# A nanobody against a Photorhabdus protein

The target is a protein listed under Photorhabdus luminescens subsp. laumondii TTO1 complete genome segment 6/17.

Target sequence, possibly a single domain: MKRLILILTAMLFTANAVAGTRSDDCADINGWNVQQVIQKAEQKGIIKSDNVDISKSASILLNEFPLKHNGRIITLNDGVEGEKLSTEVIKVSLFDKSRNSTVNIIAVTLVSNIECSLTDPSVIVIP

Starting nanobody, numbered sequentially along the chain: QLQLVESGGGLVQAGGSLRLSCTASGSTGSMGWFRQGPGKEREFVAYITRLLGSTYYADSVKGRFTISRDNAKNTLYLQMNSLKSEDTAVYYCAAGGLRGTGLMVWGKGTRVTVSS

Predicted complex (target, then binder):
């Protein structure tokens, strides 16, 4: 009497492939751009940085546009040859611990194909 | 891989000054300083943008600290004046991460102790 006990190690296979969704390093909630959005929002009196709970906050890329002049992508050559510039539009939702509520911000910033946060963001509060 | 090396930390009396430096192994985007005091979470101090050189400061250091950078040397500076005991911390240099490899790049830190 041969009993074969097959221990199936469950392959924890979470395929979270969502078509048309992609992560963007420059829009990551833990990234440099979101840190700058927080500081700009504080400077504008929108939120105190000490009140932001990042673990309850979120950031998503809405759009990205190549920065062009006369049909050519603008490049930056002050250290990285041929660094291509683009504009990112990011929605940042900051949880405010002091109010127990979320502030929604649209941020517009300049990035490149290599690096994030080349300039400070422009920020607008939305409902 | 981008690396950041801080220097210039030390022991200083209250009311004194220190200048911190951070040398990057290559070109970076924005750079900044963070600090972590005893028993506290890491907090923002200041940053400076790569283009235009715009600066931002935490309220606790405005008027006392000055951030600057020398892009030709890949070096970030923090001039700390009128130091207080509350400024005692490990100071970390940070830079914007490269696409595809990291979100923020951190140095190992340099210790500043302000004695009364």
């Amino acid at each position: 009497m041969k009993r074969l006990i097959l221990i199936l190690t469950a392959m924890l296979f979470t395929a979270n492939a969502v078509a048309g969704t992609r992560s963007d390093d420059c829009a990551d909630i833990n990234g440099w751009n979101v840190q700058q959005v927080i500081q700009k929002a504080e400077q504008k009196g929108i939120i105190k940085s000490d009140n932001v709970d990042i673990s309850k906050s979120a950031s998503i890329l809405l759009n990205e546009f190549p920065l062009k002049h006369n049909g050519r992508i603008i490049t930056l050559n002050d250290g990285v040859e041929g660094e291509k510039l683009s504009t990112e539009v990011i929605k940042v939702s900051l949880f405010d611990k002091s109010r127990n509520s979320t502030v929604n911000i649209i941020a517009v910033t300049l990035v490149s194909n290599i690096e994030c946060s080349l300039t400070d963001p422009s920020v607008i509060v939305i409902p | 891989q981008l690396q950041l090396v801080e220097s210039g930390g030390g022991l200083v009396q209250a009311g004194g000054s220190l200048r911190l430096s951070c040398t990057a192994s290559g070109s970076t985007g924005s750079m900044g300083w963070f600090r972590q005091g005893p028993g506290k979470e890491r907090e923002f101090v200041a940053y400076i943008t790569r283009l235009l050189g715009s600066t931002y400061y935490a309220d606790s250091v405005k008027g006392r600290f000055t951030i600057s950078r020398d892009n030709a040397k890949n070096t970030l500076y923090l001039q700390m004046n009128s130091l207080k005991s509350e400024d005692t911390a490990v100071y970390y240099c940070a830079a914007g991460g490269l696409r595809g490899t990291g979100l923020m790049v951190w140095g190992k830190g340099t210790r500043v102790t302000v004695s009364s």

All structures and binding effects described here are computed, and none is measured.

## p.Gly32Tyr and p.Met104His

With p.Gly32Tyr and p.Met104His, computed binding goes down relative to the starting nanobody, which serves as the reference. Binder Tyr32 gains a hydrogen bond to target Trp32, a helix residue that the glycine only grazes. However, Met104 rests against the same tryptophan, and His104 finds no stable partner. The nanobody also shifts, losing contacts with target Gln39 and Glu64. The new bond apparently cannot offset these losses, and neither edit is kept.

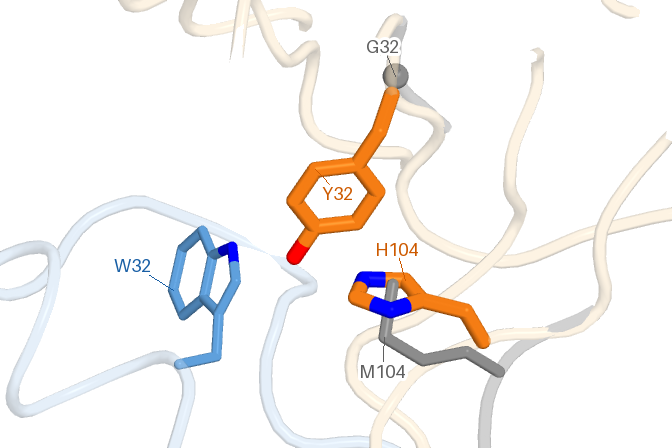
p.Met104His and p.Gly32Tyr near target Trp32, with the old binder laid onto the new pose, old side chains in gray, new ones in orange and the target in blue. In every panel, a dashed line is a polar contact in that particular model; the text follows the consensus of the predictions, so the two can differ.

## p.Gly97Asp, p.Leu103Lys and p.Met104Phe

This triple mutant is expected to reduce affinity and is set aside. Binder Phe104 still covers target Trp32 and adds Gly31, but Lys103 gives up the leucine's contact with target Asn30 and scarcely reaches Asp28. Binder Asp97 holds no lasting contact. Its glycine predecessor lies close to target Glu115, so charge repulsion may contribute.

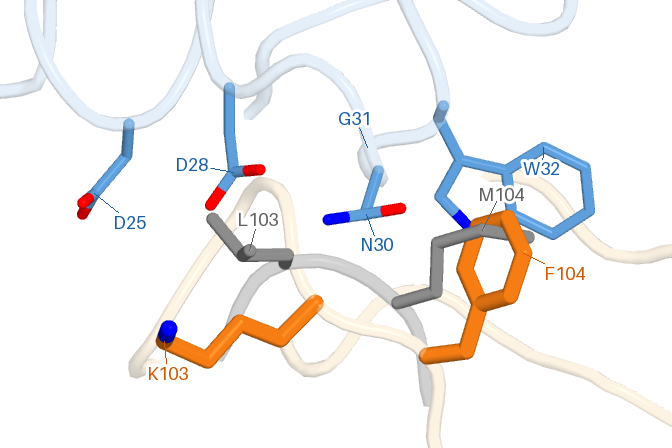
p.Met104Phe and p.Leu103Lys beside target Asp28, Asn30, Gly31 and Trp32.

## p.Arg50Gln, p.Leu51Ala and p.Gly100Arg

The modelled interaction gets much weaker with these edits, so the reference stands. Binder Gln50 cannot replace the arginine's salt bridges to target Glu83 and Glu115. The short Ala51 still touches target Leu118, but loses the backbone bond to it and the packing against Leu76 and Thr119. Arg100 loses the backbone hydrogen bond to target Asp25. Each edit removes something, and their shares cannot be separated.

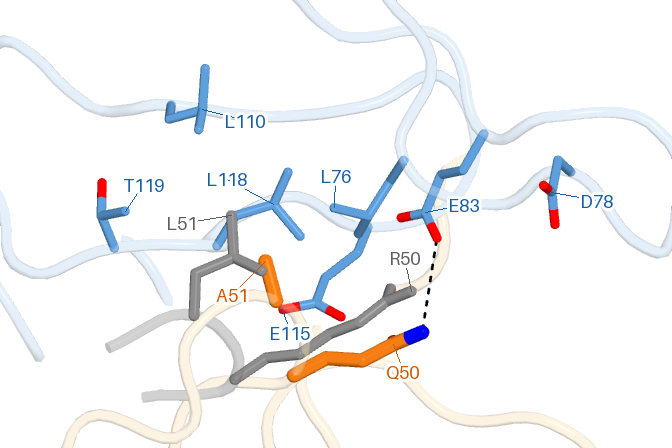
p.Leu51Ala and p.Arg50Gln among target Leu76, Glu83, Glu115, Leu118 and Thr119.

## p.Gly29Ile and p.Leu103Lys

Predicted binding is essentially unchanged in this mutant. Binder Ile29 settles against target Glu115, while Lys103 leaves target Asn30 and only brushes Asp28 and Gly31. One gain in packing may balance one loss. The edits are not carried forward.

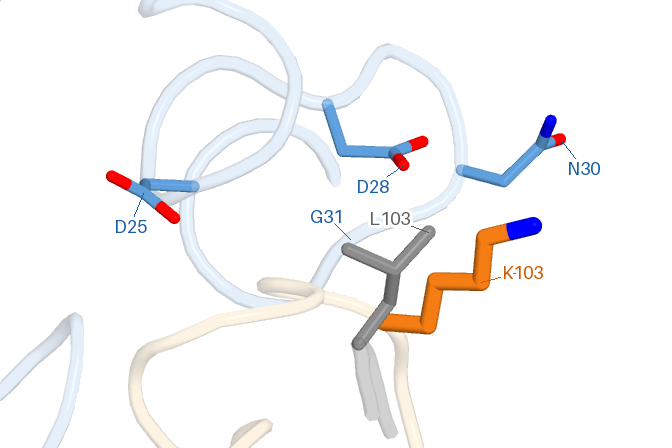
p.Leu103Lys near target Asp25, Asp28, Asn30 and Gly31.

## p.Ser30Leu and p.Thr49Glu

This pair is predicted to be harmful and is dropped. Binder Ser30 hydrogen-bonds to target Gln36 and the backbone of Ser117. Leucine touches both but has no hydroxyl to make those bonds. Binder Glu49 keeps contact with target Thr119 and bonds to the backbone of Asp120, although this brings two acidic residues together. Either the missing hydroxyl or the added charge could be responsible.

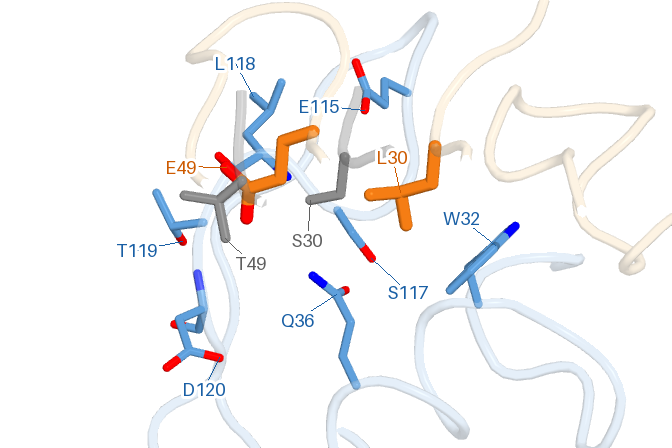
p.Ser30Leu and p.Thr49Glu with target Trp32, Gln36, Ser117, Thr119 and Asp120.

## p.Gly96Lys and p.Arg99Thr

Computed binding goes down sharply, and the reference is retained. The mutant cannot be placed reliably on the target, so only the old contacts offer clues. Binder Arg99 forms salt bridges with target Asp24, Glu64 and Glu88, lies against Cys26, Asn113 and Ile114, and bonds to the backbone of Ser112. A short, neutral threonine is unlikely to sustain that network. Lys96 may also crowd the space beside target Trp32.

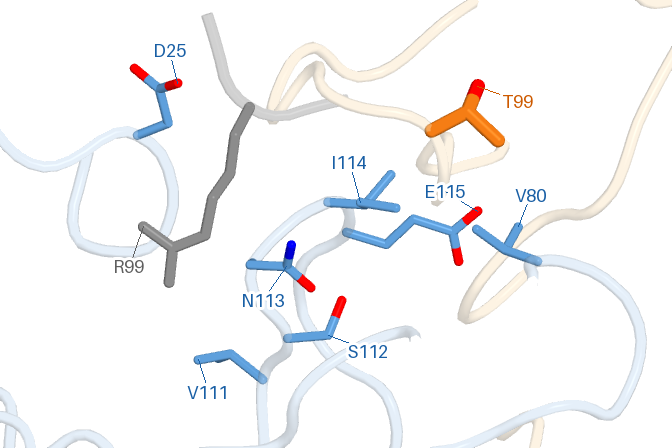
p.Arg99Thr, with the mutant laid onto the earlier pose, near target Asp25, Ser112, Asn113 and Ile114.

## p.Thr28Asp

On its own, p.Thr28Asp reduces predicted binding and is not adopted. Binder Thr28 makes only glancing contact with target Glu115, and the aspartate has no steady partner. So small a change in contacts explains little, though an extra negative charge may be unwelcome near this acidic loop.

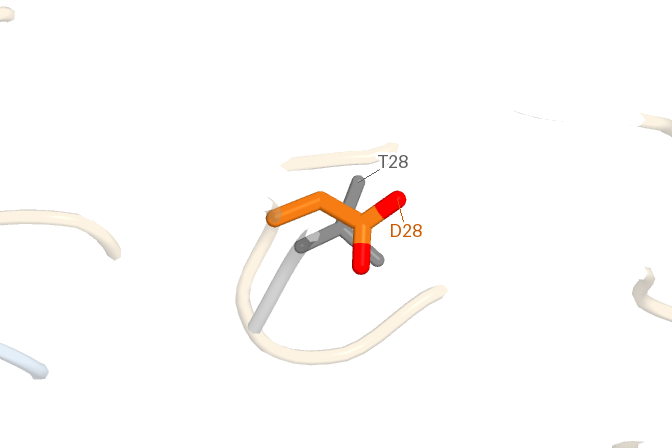
p.Thr28Asp, with the old binder laid onto the new pose and no target residue close enough to draw.

## p.Thr28Arg and p.Thr49Leu

The modelled interaction gets stronger, and this mutant becomes the reference. Binder Arg28 reaches target Val80, while Leu49 extends the threonine's packing from target Thr119 to Asp120 as well. The pose shifts, drawing binder Ser30 into closer engagement with target Ser117 and breaking the salt bridge from binder Arg50 to target Glu115. A better fit along the target's loops is a plausible cause, but neither edit can be credited alone.

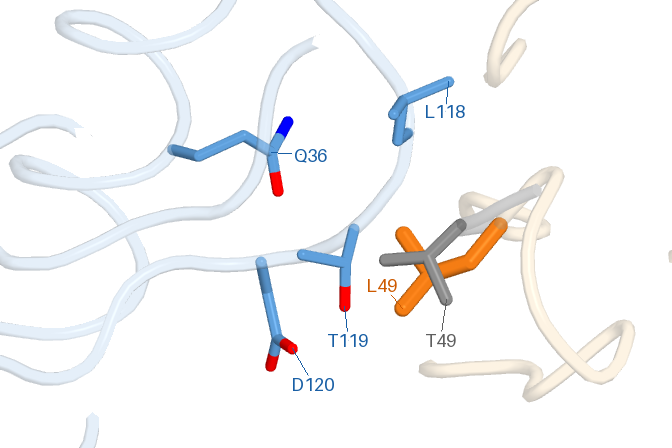
p.Thr49Leu beside target Gln36, Leu118, Thr119 and Asp120.

## p.Leu51Ile, p.Leu52Asn and p.Leu98Met

Together these edits are expected to enhance affinity, and all three enter the reference. Binder Ile51 preserves the leucine's contacts with target Leu76 and Leu118, including the backbone bond, and adds Thr119. Position 52 has no stable target contact before or after, and Met98 touches target Glu115 more loosely than Leu98 does. Binder Tyr47 takes over from Tyr56 in hydrogen-bonding to target Asp120. The branched isoleucine may fit this nonpolar patch better, although its effect is not isolated.

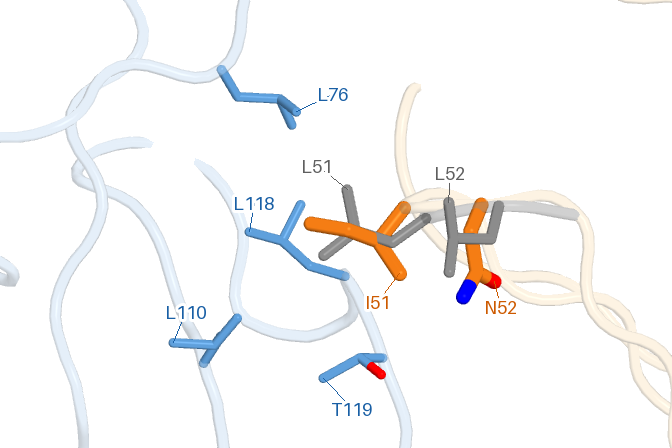
p.Leu51Ile and p.Leu52Asn with target Leu76, Leu110, Leu118 and Thr119.

## p.Gly96Asp and p.Gly102Asp

Predicted binding is reduced by the two aspartates, so both glycines stay. Binder Asp96 gains packing on target Trp32 and hydrogen bonds to Cys116 and Ser117. Meanwhile binder Ser30 loses its bonds to the backbone of target Ser117 and Leu118, and Asp102 loses the glycine's light contacts. New hydrogen bonds need not be a net gain: these may displace better ones, and burying a carboxylate means stripping away its water.

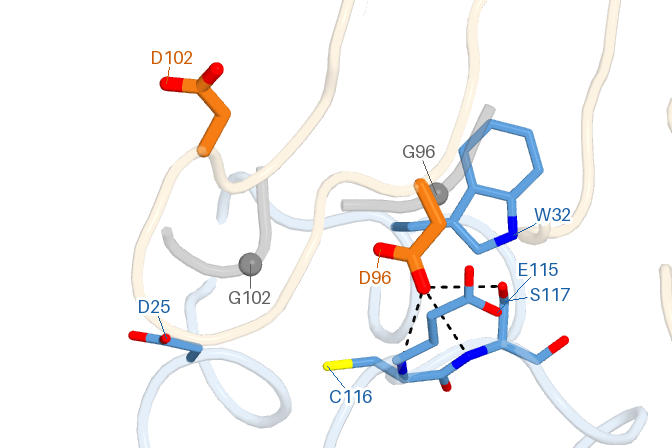
p.Gly96Asp and p.Gly102Asp near target Asp25, Trp32, Cys116 and Ser117.

## p.Met31Asn and p.Tyr47Thr

This combination is predicted to be very harmful and is discarded. Binder Tyr47 lies against target Trp32 and Gln36 and hydrogen-bonds to Gln36 and Asp120, linking a helix to a loop. Threonine retains only the tryptophan contact. Binder Asn31 engages target Trp32 and Ser117, but its neighbour Ser30 loses contacts with those same residues. The missing aromatic ring and the disturbance at Ser30 may both matter.

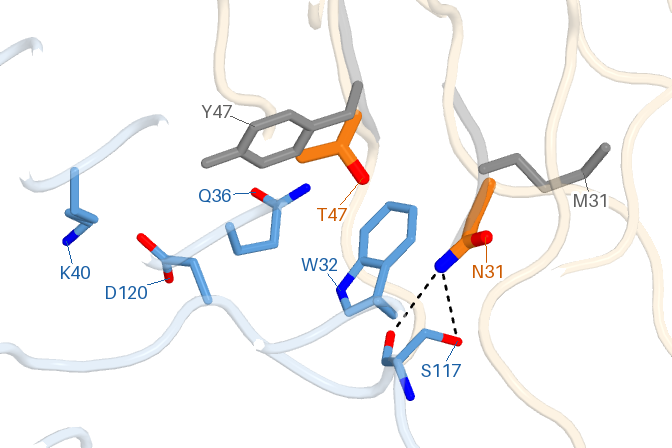
p.Tyr47Thr and p.Met31Asn among target Trp32, Gln36, Ser117 and Asp120.

## p.Leu103Lys

Computed binding goes up with p.Leu103Lys alone, and the edit joins the reference. The binder exchanges leucine packing on target Asn30 for a salt bridge to Asp28. In the two earlier mutants carrying this lysine, it barely reaches that aspartate. Their accompanying edits, or the earlier pose, may have kept the bridge from forming. An edit's performance in a group is thus an uncertain guide to its value alone.

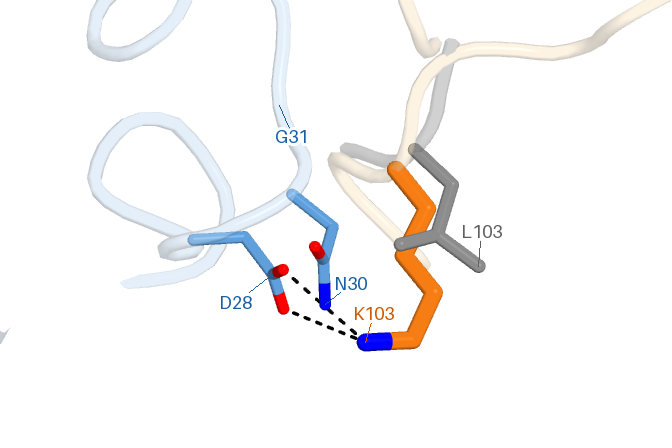
p.Leu103Lys beside target Asp28, Asn30 and Gly31.

## p.Leu49Asn

With p.Leu49Asn, the modelled interaction gets far weaker, and leucine stays. Asparagine is similar in size but polar, and it only skims target Thr119 and Asp120. Binder Ser30, Arg50 and Ile51 all lose hydrogen bonds to the backbone of target Leu118, while new contacts form at Glu115. This suggests that Leu49 helps seat its neighbours against the loop.

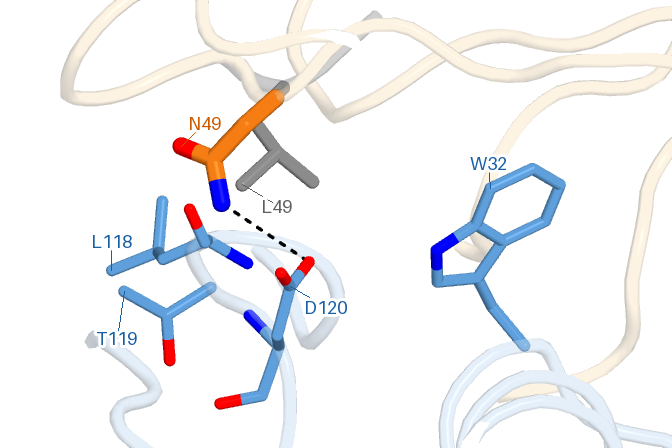
p.Leu49Asn near target Trp32, Leu118, Thr119 and Asp120.

## p.Gly100Asp

The edit p.Gly100Asp is expected to reduce affinity and is left out. The backbone hydrogen bond from binder Gly100 to target Asp25 disappears, along with the salt bridge from binder Arg99 to that residue. Repulsion between the aspartates may contribute. However, the earlier mutant with arginine here also loses the backbone bond, which hints that glycine's small size or flexibility matters too.

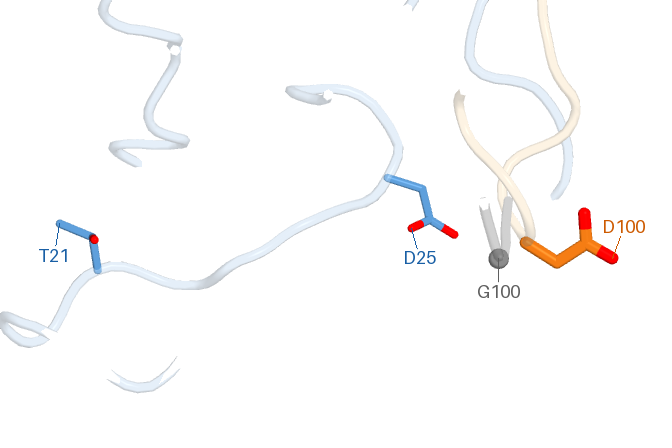
p.Gly100Asp beside target Thr21 and Asp25.

## p.Leu49Gln

Predicted binding is greatly reduced by p.Leu49Gln, leaving the reference as it is. Binder Gln49 still lies against target Thr119 and swaps packing on Asp120 for a hydrogen bond. These contacts do not explain so large a drop. Taken with the threonine, glutamate and asparagine versions, the result suggests that this site prefers a nonpolar side chain even where a hydrogen bond is available.

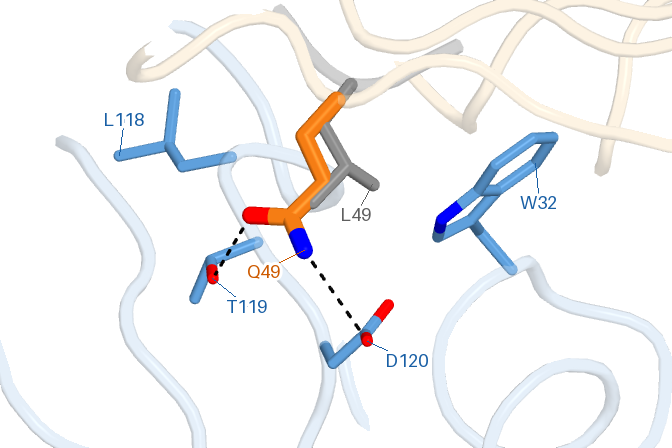
p.Leu49Gln with target Trp32, Leu118, Thr119 and Asp120.

## The resulting nanobody and what the target favors

The best design carries p.Thr28Arg, p.Thr49Leu, p.Leu51Ile, p.Leu52Asn, p.Leu98Met and p.Leu103Lys. Its predicted binding is much improved over the start, and its interface is modelled with confidence.

Final sequence: QLQLVESGGGLVQAGGSLRLSCTASGSRGSMGWFRQGPGKEREFVAYILRINGSTYYADSVKGRFTISRDNAKNTLYLQMNSLKSEDTAVYYCAAGGMRGTGKMVWGKGTRVTVSS

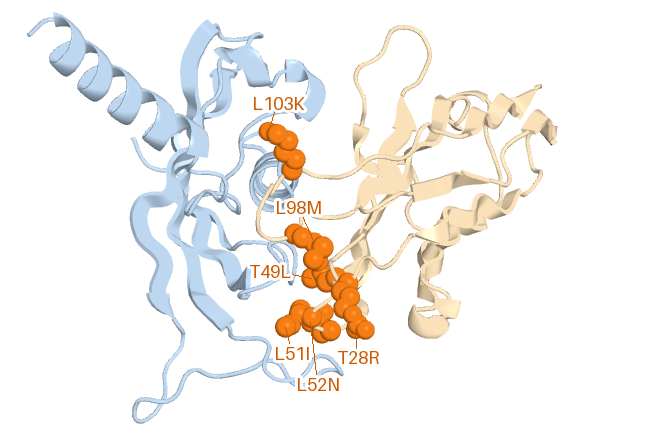
The whole final complex, with the target in pale blue, the binder in pale orange and side chains that differ from the start as orange spheres.

The predictions favor positive side chains placed where they can reach the target's acids. Binder Arg99 pairs with target Asp25, Glu64 and Glu88, Arg50 with target Asp78 and Glu83, and Lys103 with target Asp28. Of these, only the lysine's contribution is tested alone.

Along the target loop from Ser117 to Asp120, the models favor backbone hydrogen bonds supported by nonpolar packing. On the binder, that means leucine at 49, a branched hydrophobic residue at 51 and a small hydroxyl-bearing serine at 30. The target helix around Trp32 appears to suit the binder's aromatic Tyr47 and a hydrophobic residue such as Met104.

The predictions argue against polar replacements for binder Leu49, against added acids at positions 28 and 100, and, less directly, against acids at 96, 97 and 102. They favor keeping the glycines around Arg99, and they disfavor gaining a side-chain hydrogen bond at the expense of existing packing or backbone pairing.